# Side-chain recognition between an antibody Fv and an actinomycete protein

The target was a protein from Actinomycetota, often found clustered with signal peptidase and/or RNase HII; the sequence may represent one domain.

Target sequence: MSAEDLEKYETEMELQLYREYRDVVGLFSYVIETERRFYLANEYKIEVRNTADGEVFFELSLRDAWVWDMFRPARFVKNVRVVTFKDVNVEELTKAEL

Starting Fv: VH: QVQLQESGPGLVKPSETLSLTCTVSGGSISSGWDDWGWIRQPPGKGLEWIGSIFYSGRTYYNPSLKSRVTISVDTSKNQFSLKMNSMTAADTAVYYCAREKLIPTDEDETLDNYYFDYWGQGTLVTVSS VL: QSALTQPPSVSGAPGQRVAISCTGSSAIFGAGHAIHWYQQLPRTAPKLLIYGNSNRPSGVPDRFSGSQSGTSASLVITGLQPEDEADYFCQSLYSDTDSDVFGTGTKVTVL

In silico complex, binder last:
Amino acid sequence: MSAEDLEKYETEMELQLYREYRDVVGLFSYVIETERRFYLANEYKIEVRNTADGEVFFELSLRDAWVWDMFRPARFVKNVRVVTFKDVNVEELTKAEL
Amino acid sequence: QVQLQESGPGLVKPSETLSLTCTVSGGSISSGWDDWGWIRQPPGKGLEWIGSIFYSGRTYYNPSLKSRVTISVDTSKNQFSLKMNSMTAADTAVYYCAREKLIPTDEDETLDNYYFDYWGQGTLVTVSS
Amino acid sequence: QSALTQPPSVSGAPGQRVAISCTGSSAIFGAGHAIHWYQQLPRTAPKLLIYGNSNRPSGVPDRFSGSQSGTSASLVITGLQPEDEADYFCQSLYSDTDSDVFGTGTKVTVL
Repeated sequence: MSAEDLEKYETEMELQLYREYRDVVGLFSYVIETERRFYLANEYKIEVRNTADGEVFFELSLRDAWVWDMFRPARFVKNVRVVTFKDVNVEELTKAEL
Repeated sequence: QVQLQESGPGLVKPSETLSLTCTVSGGSISSGWDDWGWIRQPPGKGLEWIGSIFYSGRTYYNPSLKSRVTISVDTSKNQFSLKMNSMTAADTAVYYCAREKLIPTDEDETLDNYYFDYWGQGTLVTVSS
Repeated sequence: QSALTQPPSVSGAPGQRVAISCTGSSAIFGAGHAIHWYQQLPRTAPKLLIYGNSNRPSGVPDRFSGSQSGTSASLVITGLQPEDEADYFCQSLYSDTDSDVFGTGTKVTVL
């Protein structure tokens, strides 16, 4: 497979990932962003932890999640656990207005 | 230390419904981020996962059993329960309850990797006239 | 049929090394799911032995070790002891049905 063929293939995968995201985003309550990547989820938990040397890190847990990853064959996952020394951004999605 | 104990009848007639309860002590169903599972083992055979429940009431079932299984949780009693309809002789087994955890990770991300760290002693259920 | 296959039995003399394989489809190994191992002594409940391919819980002797490579995982017991005579099961997640699955089980006999 040539380099041009591979780049075109990846561009199509990115477009399909974006279309899937648009189709599923309404099913979730939260958008979560980490240094690693972007997630959708219905439940989350953030715990502040310390290493033995006293360095602070975050343990993020998600349930009923969707993972922004064009190379993953199954993007819906029941549980995600992320460990990071960087900030975690969580936004609540607005559902139907009442 | 978390402990689990199964309770329920040891004998069930064919076509009737099995009802089992697991009582959790030394820990709380509602304060954890764990799932709570049922596993069975026919005499002399291997282990089969039946299903699991999260404290919110969310359930996950083995597709081969889903049509006749209901798992429920009562957080006020720190218990979760199994109902299995239409029992047959093939359902004779030891039934276990267990705590199901997502693996702790040294890596920066873990997706859907579960194991069972604490098990009940098991209860034999015989399906017989 | 289980998605995880183990040999029905293995045997060894005290002090020897035995290995138990656990093999499965890309729906488990290709999906990146870890393999966990349980020991079941006669007439007892299973007990967690190894989780996350290679991690030992507190209280599990270091003669038990696990590894995973390709479509196969392995549990190794070195310095085999009489009390190691038991059934051993691997377990993982089968991504096609999003189900917890146990291996077919291996009986370890100490000669």

Binder residues are labeled HC (heavy chain) or LC (light chain), and unprefixed residues are the target's. Numbering is sequential along each chain rather than by an antibody scheme. No binder was made or tested, and all structures and binding effects were computed.

The site comprised several strands and adjoining loops, rich in basic residues. In the starting model, CDR-H3 paired its backbone with N79, R81 and V83, while HC D108 and HC E109 formed salt bridges in the R36–R37 region. CDR-H1 and CDR-H2 gathered around R63 and D64, with HC W33 extending across E43, Y44, K45 and S61. Each round was compared with the parent, the best design up to that point.

## 1. HC R58Y

Our calculations indicated that HC R58Y disfavored complex formation, and the parent was retained. The CDR-H2 arginine had rested against D64 and formed a salt bridge with it. Tyrosine offered no positive charge to the carboxylate, a plausible cause of the loss, although the variant could not be placed reliably on the target.

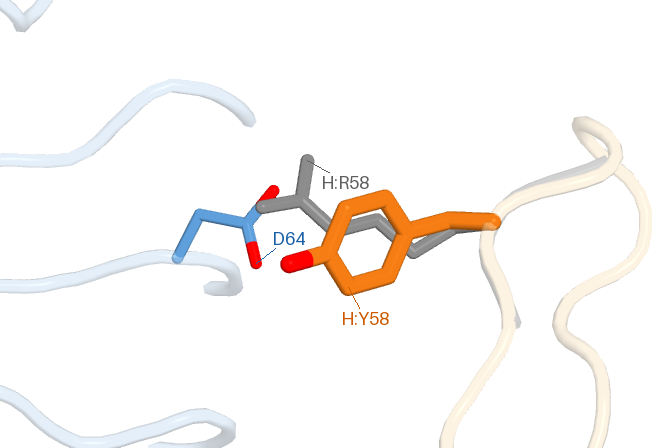
HC R58Y is overlaid on the parent's pose beside target D64, with the old side chain gray, the new one orange and target residues blue. In every panel, a dashed line is a polar contact in that particular model; the discussion ignores those that don't recur across predictions.

## 2. HC Y60A, HC P104W, HC Y114W and LC L93Y

Under these four mutations, predicted affinity went down, and none was kept. HC Y60 had hydrogen-bonded to R63 and lain against K78, while HC Y114 had contacted K78 and N79, hydrogen-bonding to the latter. HC P104 had only grazed R81, and LC L93 had made no persistent contact. Removing one ring while adding bulk elsewhere may have spoiled the fit, but the binding geometry was uncertain and no single mutation could be blamed.

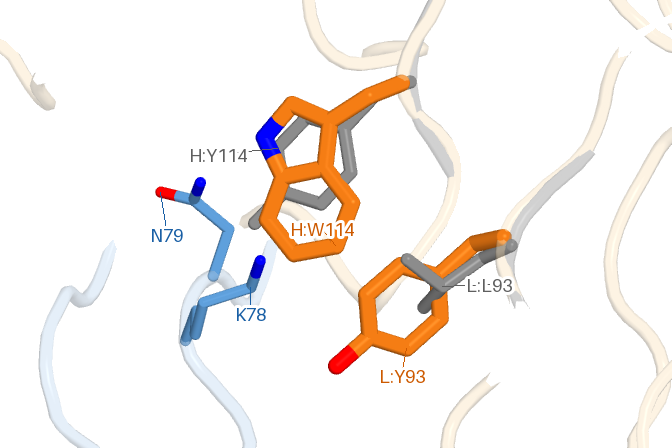
HC Y114W and LC L93Y are overlaid on the parent's pose with target K78 and N79.

## 3. HC P104T

For HC P104T, the predicted result was a gain in binding, and the variant became the parent. The contacts did not explain it: threonine, like proline, only brushed R81, and HC Y114 lost its hydrogen bond to N79. Replacing proline frees a backbone torsion and restores an amide hydrogen, which might have helped CDR-H3 settle against the target.

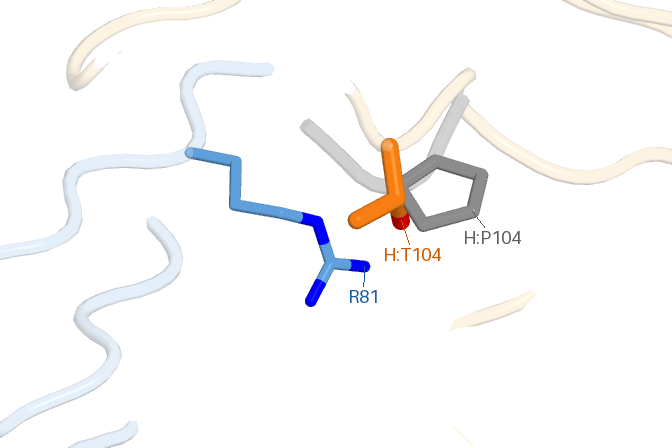
HC P104T is shown near target R81.

## 4. HC D108Y

Calculations indicated that HC D108Y favored complex formation, and it was carried forward. The CDR-H3 aspartate had leaned on R36 and formed a salt bridge with it. Tyrosine spread across E35, R36, V82, V83 and T84 and hydrogen-bonded to T34 and the R36 backbone, while preserving the main-chain bond to V83. Next door, HC E109 gave up its packing and salt bridge with R36 and settled against R37.

Broad coverage by a ring with a polar tip apparently outweighed the lost ion pairs, which often contribute little when exposed to water.

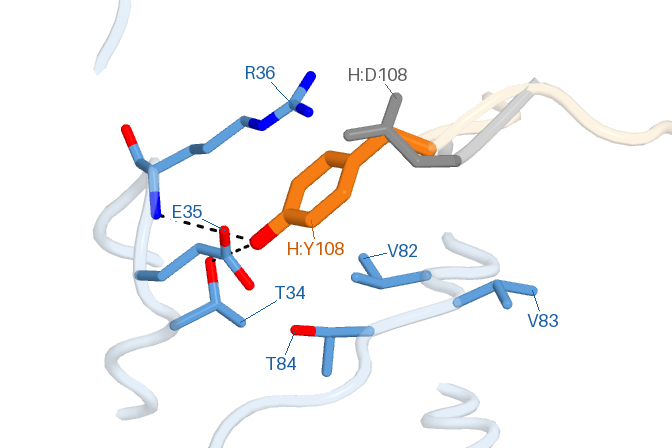
HC D108Y is shown among target T34, E35, R36, V82, V83 and T84.

## 5. HC Y60R

Under HC Y60R, computed affinity fell sharply, and the parent stood. The tyrosine had lain against K78 and hydrogen-bonded to R63. Arginine would have brought a positive charge between these basic residues while removing the ring. Either effect could have mattered, but the model offered no dependable arrangement in which to judge them.

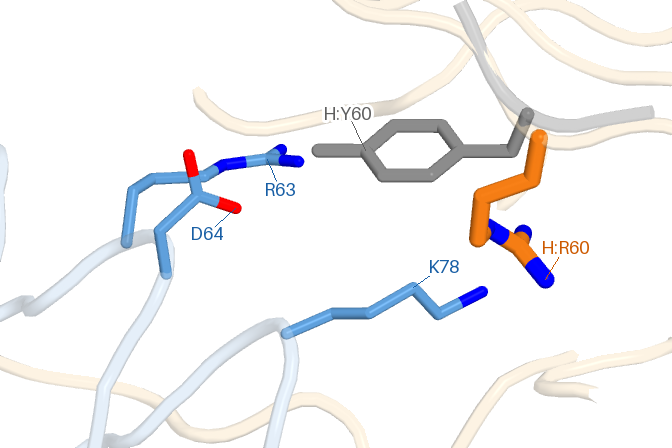
HC Y60R is overlaid on the parent's pose near target R63, D64 and K78.

## 6. HC N113D

The predicted result for HC N113D was approximate parity with the parent, so the mutation was not adopted. Neither side chain at this CDR-H3 position consistently reached the target, and the only addition was a contact between HC W33 and L62. Even near a basic surface, an extra negative charge seemed to offer little without a partner.

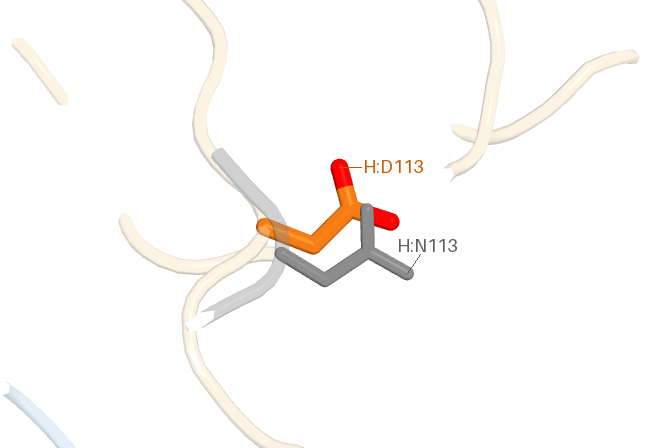
HC N113D is shown with no target residue close enough to be drawn.

## 7. HC T110M

Our calculations indicated that HC T110M strongly disfavored complex formation, and it was discarded. Threonine had paired its backbone with that of R81. Methionine lost that bond and instead reached Y39, V67, R72, V80 and V82, and the binding pose shifted. HC T105 now paired with the R81 and V83 backbones, HC K101 came close to the like-charged R81, and the hydrogen bonds from HC W33 to N79 and HC Y108 to T34 disappeared.

The long side chain apparently found nonpolar contacts at the expense of the loop's alignment. Threonine, being β-branched, is well suited to extended backbone pairing.

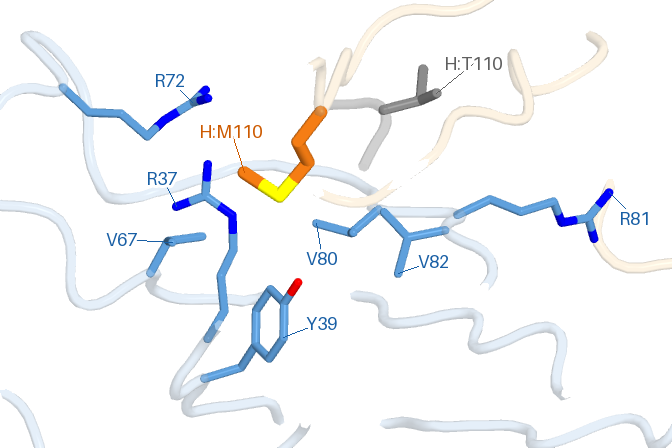
HC T110M is shown with target R37, Y39, V67, R72, V80, R81 and V82.

## 8. HC D34E, HC R58F, HC Y108F and LC G30L

Under this combination, predicted affinity decreased, and the parent was kept. HC F58 still touched D64 but could not form the salt bridge. HC F108 retained most of the tyrosine's packing and the backbone bond to V83, yet lost the hydrogen bonds to T34 and the R36 backbone. HC E109 also stopped packing against R37. HC E34 gained only a glancing contact with R63, and LC position 30 remained unengaged. The missing polar interactions offered a likely explanation, though their separate costs were unresolved.

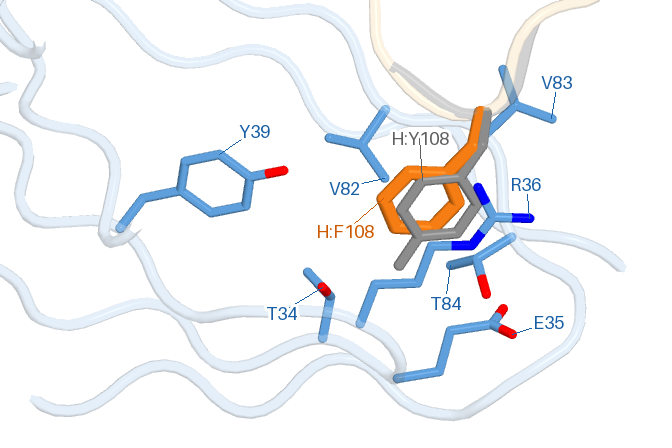
HC Y108F is shown with target T34, E35, R36, Y39, V82, V83 and T84.

## 9. HC R58S, HC Y60N, HC Y108P and LC A31K

The computed result for this variant was a large loss of binding, and it was set aside without a well-defined complex. The mutations removed the charge facing D64, the ring beside K78 and the ring covering E35, R36 and V82–T84. Proline also lacks the amide hydrogen used in strand pairing and might have disturbed the bond to V83. LC A31 had made no lasting contact. Any of the HC mutations could have contributed.

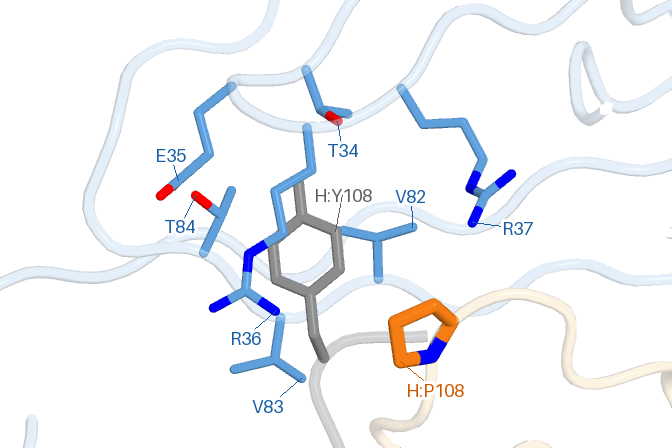
HC Y108P is overlaid on the parent's pose near target T34–R37 and V82–T84.

## 10. HC D112V

Calculations indicated that HC D112V greatly disfavored complex formation, leaving the parent in place. The CDR-H3 aspartate had nestled against V77 and K78, hydrogen-bonded to the backbones of K78 and N79, and paired its own backbone with N79. A carboxylate can accept hydrogen bonds from backbone amides, whereas a valine side chain cannot. Loss of this anchor was the likely cause, though the variant's placement remained doubtful.

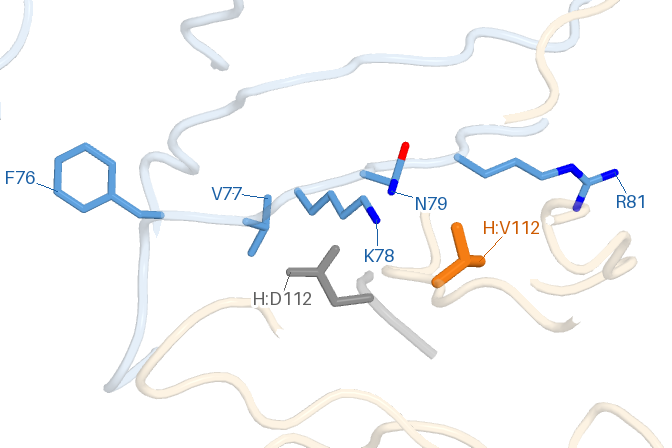
HC D112V is shown with target F76, V77, K78, N79 and R81.

## 11. HC F54L

Under HC F54L, modelled affinity dropped steeply, and the mutation was rejected. The CDR-H2 phenylalanine had packed against R63, which leucine scarcely reached. The hydrogen bonds from HC Y60 to R63 and HC W33 to N79 also vanished, as did the contact of HC L111 with V77, although HC W33 picked up L62. An aromatic face can support an arginine through stacking and cation–π attraction, so hydrophobicity alone was probably insufficient here.

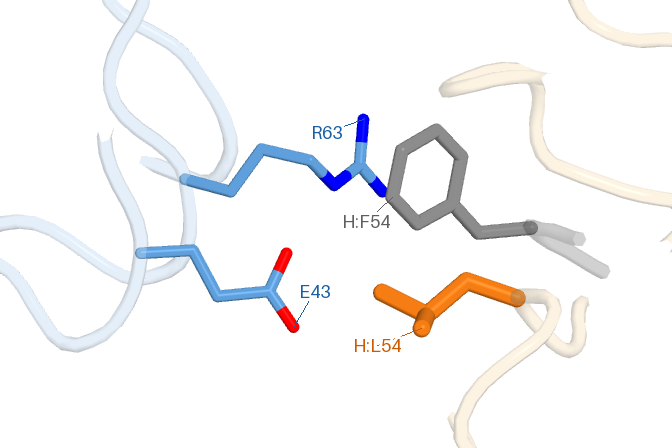
HC F54L is shown beside target E43 and R63.

## 12. LC D98L

For LC D98L, the predicted result was a gain over the parent, which it replaced. The CDR-L3 aspartate had made only marginal contact with K78, whereas leucine packed against V77. Elsewhere, HC D35 gained a salt bridge to K78, HC F54 reached E43 and HC W33 reached L62, while HC L111 released V77. Exchanging an underused charge for a nonpolar partner to the valine plausibly accounted for the improvement.

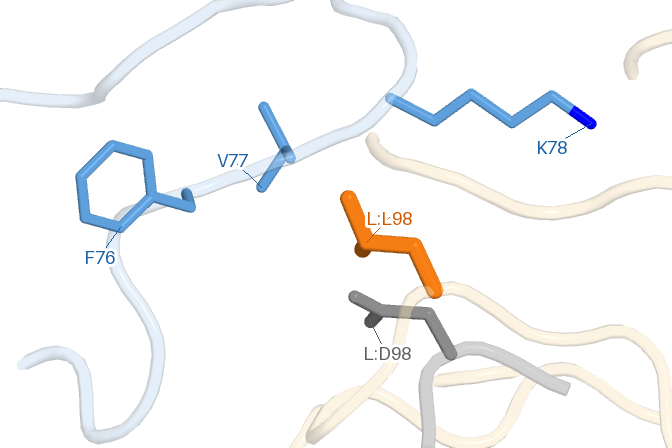
LC D98L is shown beside target F76, V77 and K78.

## 13. HC W33E, HC Y108S, HC D112L and LC S95L

Our calculations indicated that these mutations heavily disfavored complex formation, and none was retained. HC W33 had covered E43–K45 and S61–R63 and hydrogen-bonded to N79. Its broad ring was removed together with that of HC Y108 and the backbone-binding carboxylate of HC D112. LC S95 had merely skimmed A74. No credible pose emerged, and with several anchors changed together the loss could not be apportioned.

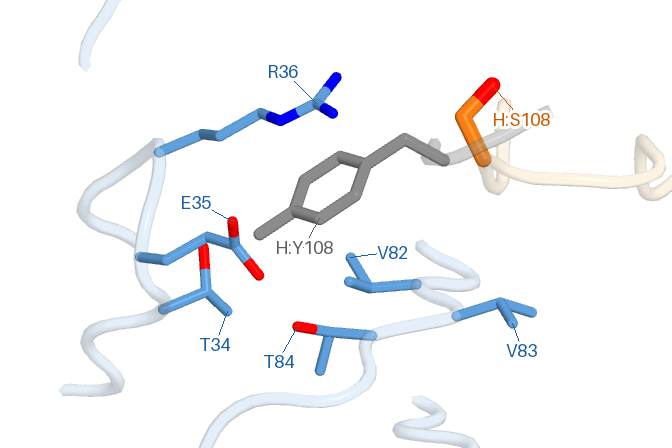
HC Y108S is overlaid on the parent's pose with target T34–R36 and V82–T84.

## 14. HC E107S, HC L111I, HC Y114L and LC L93G

Under these four mutations, predicted affinity went up, and all were carried forward. HC I111 kept the leucine's contacts with R72 and V80 but exchanged V67 for V77. HC L114 lost the tyrosine's hydrogen bond to R63 and only grazed K78 and N79. HC position 107 still just brushed V83, and LC position 93 remained out of contact.

K78 changed salt-bridge partners from HC D35 to LC D100, while HC W33 lost its contacts with L62 and N79. Smaller side chains may have let the loops repack around V77 and K78, but the contacts gave no clear explanation and no mutation was isolated.

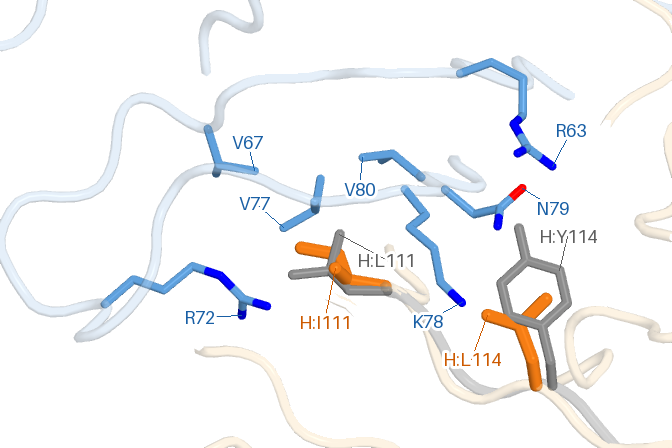
HC L111I and HC Y114L are shown with target R63, V67, R72 and V77–V80.

## 15. HC I111P

The computed result for HC I111P was a large loss of binding, and the parent remained. Isoleucine had packed against R72, V77 and V80, whereas proline held no consistent contact, and HC Y108 slipped off T84. New contacts of HC W33 with N79, HC D35 with K78 and HC T104 with R81 did not compensate. Proline probably both vacated the nonpolar patch and constrained the backbone between the strand-pairing residues HC T110 and HC D112.

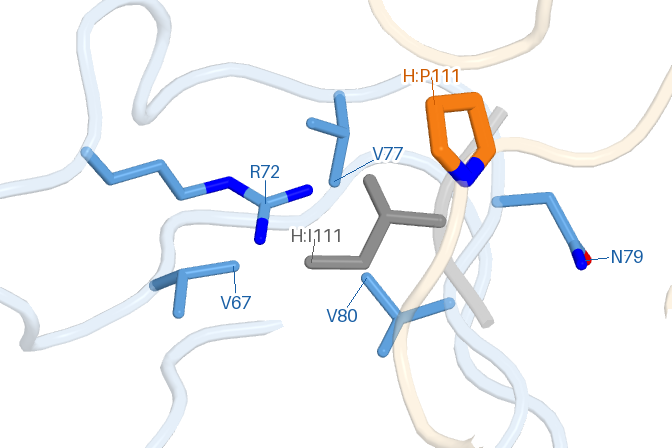
HC I111P is shown with target V67, R72, V77, N79 and V80.

## The resulting design and the target's preferences

The best design came from round 14 and carried HC P104T, HC E107S, HC D108Y, HC L111I, HC Y114L, LC L93G and LC D98L. It was predicted to bind far better than the starting Fv, with a confidently modelled interface.

Final Fv: VH: QVQLQESGPGLVKPSETLSLTCTVSGGSISSGWDDWGWIRQPPGKGLEWIGSIFYSGRTYYNPSLKSRVTISVDTSKNQFSLKMNSMTAADTAVYYCAREKLITTDSYETIDNLYFDYWGQGTLVTVSS VL: QSALTQPPSVSGAPGQRVAISCTGSSAIFGAGHAIHWYQQLPRTAPKLLIYGNSNRPSGVPDRFSGSQSGTSASLVITGLQPEDEADYFCQSGYSDTLSDVFGTGTKVTVL

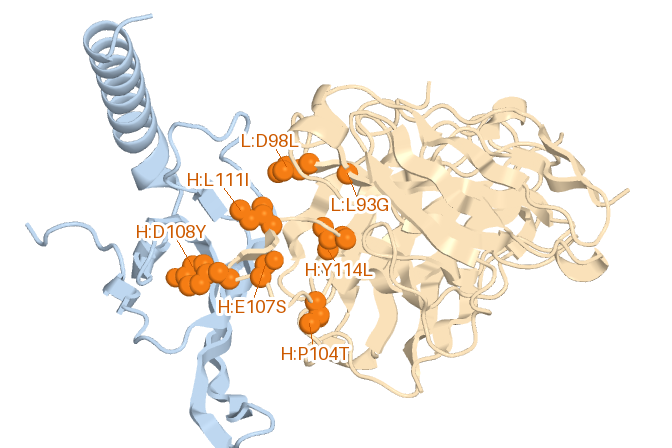
The final complex is shown with the target pale blue, the binder pale orange and the side chains that differ from the start as orange spheres.

The predictions favored a CDR-H3 that paired with the backbone of N79, R81 and V83. Along it, they preferred tyrosine at HC 108 for packing and hydrogen bonding around T34–R36, threonine at HC 110, a branched aliphatic residue at HC 111 against R72, V77 and V80, and aspartate at HC 112 for the K78–N79 backbone. HC E109 engaged R37 and Y39 but was never varied.

Around this loop, the models favored phenylalanine at HC 54 against R63, arginine at HC 58 opposite D64, tyrosine at HC 60 beside K78 and leucine at LC 98 against V77. HC W33 supplied broad packing, though it was never changed alone, and HC D35 and LC D100 paired with R63 and K78, respectively.

The predictions argued against a long side chain at HC 110, proline at HC 111, nonpolar replacements at HC 112, positive charge at HC 60, and loss of the HC 54 ring or the HC 58 charge. Overall, they favored added packing where it left the backbone pairing intact.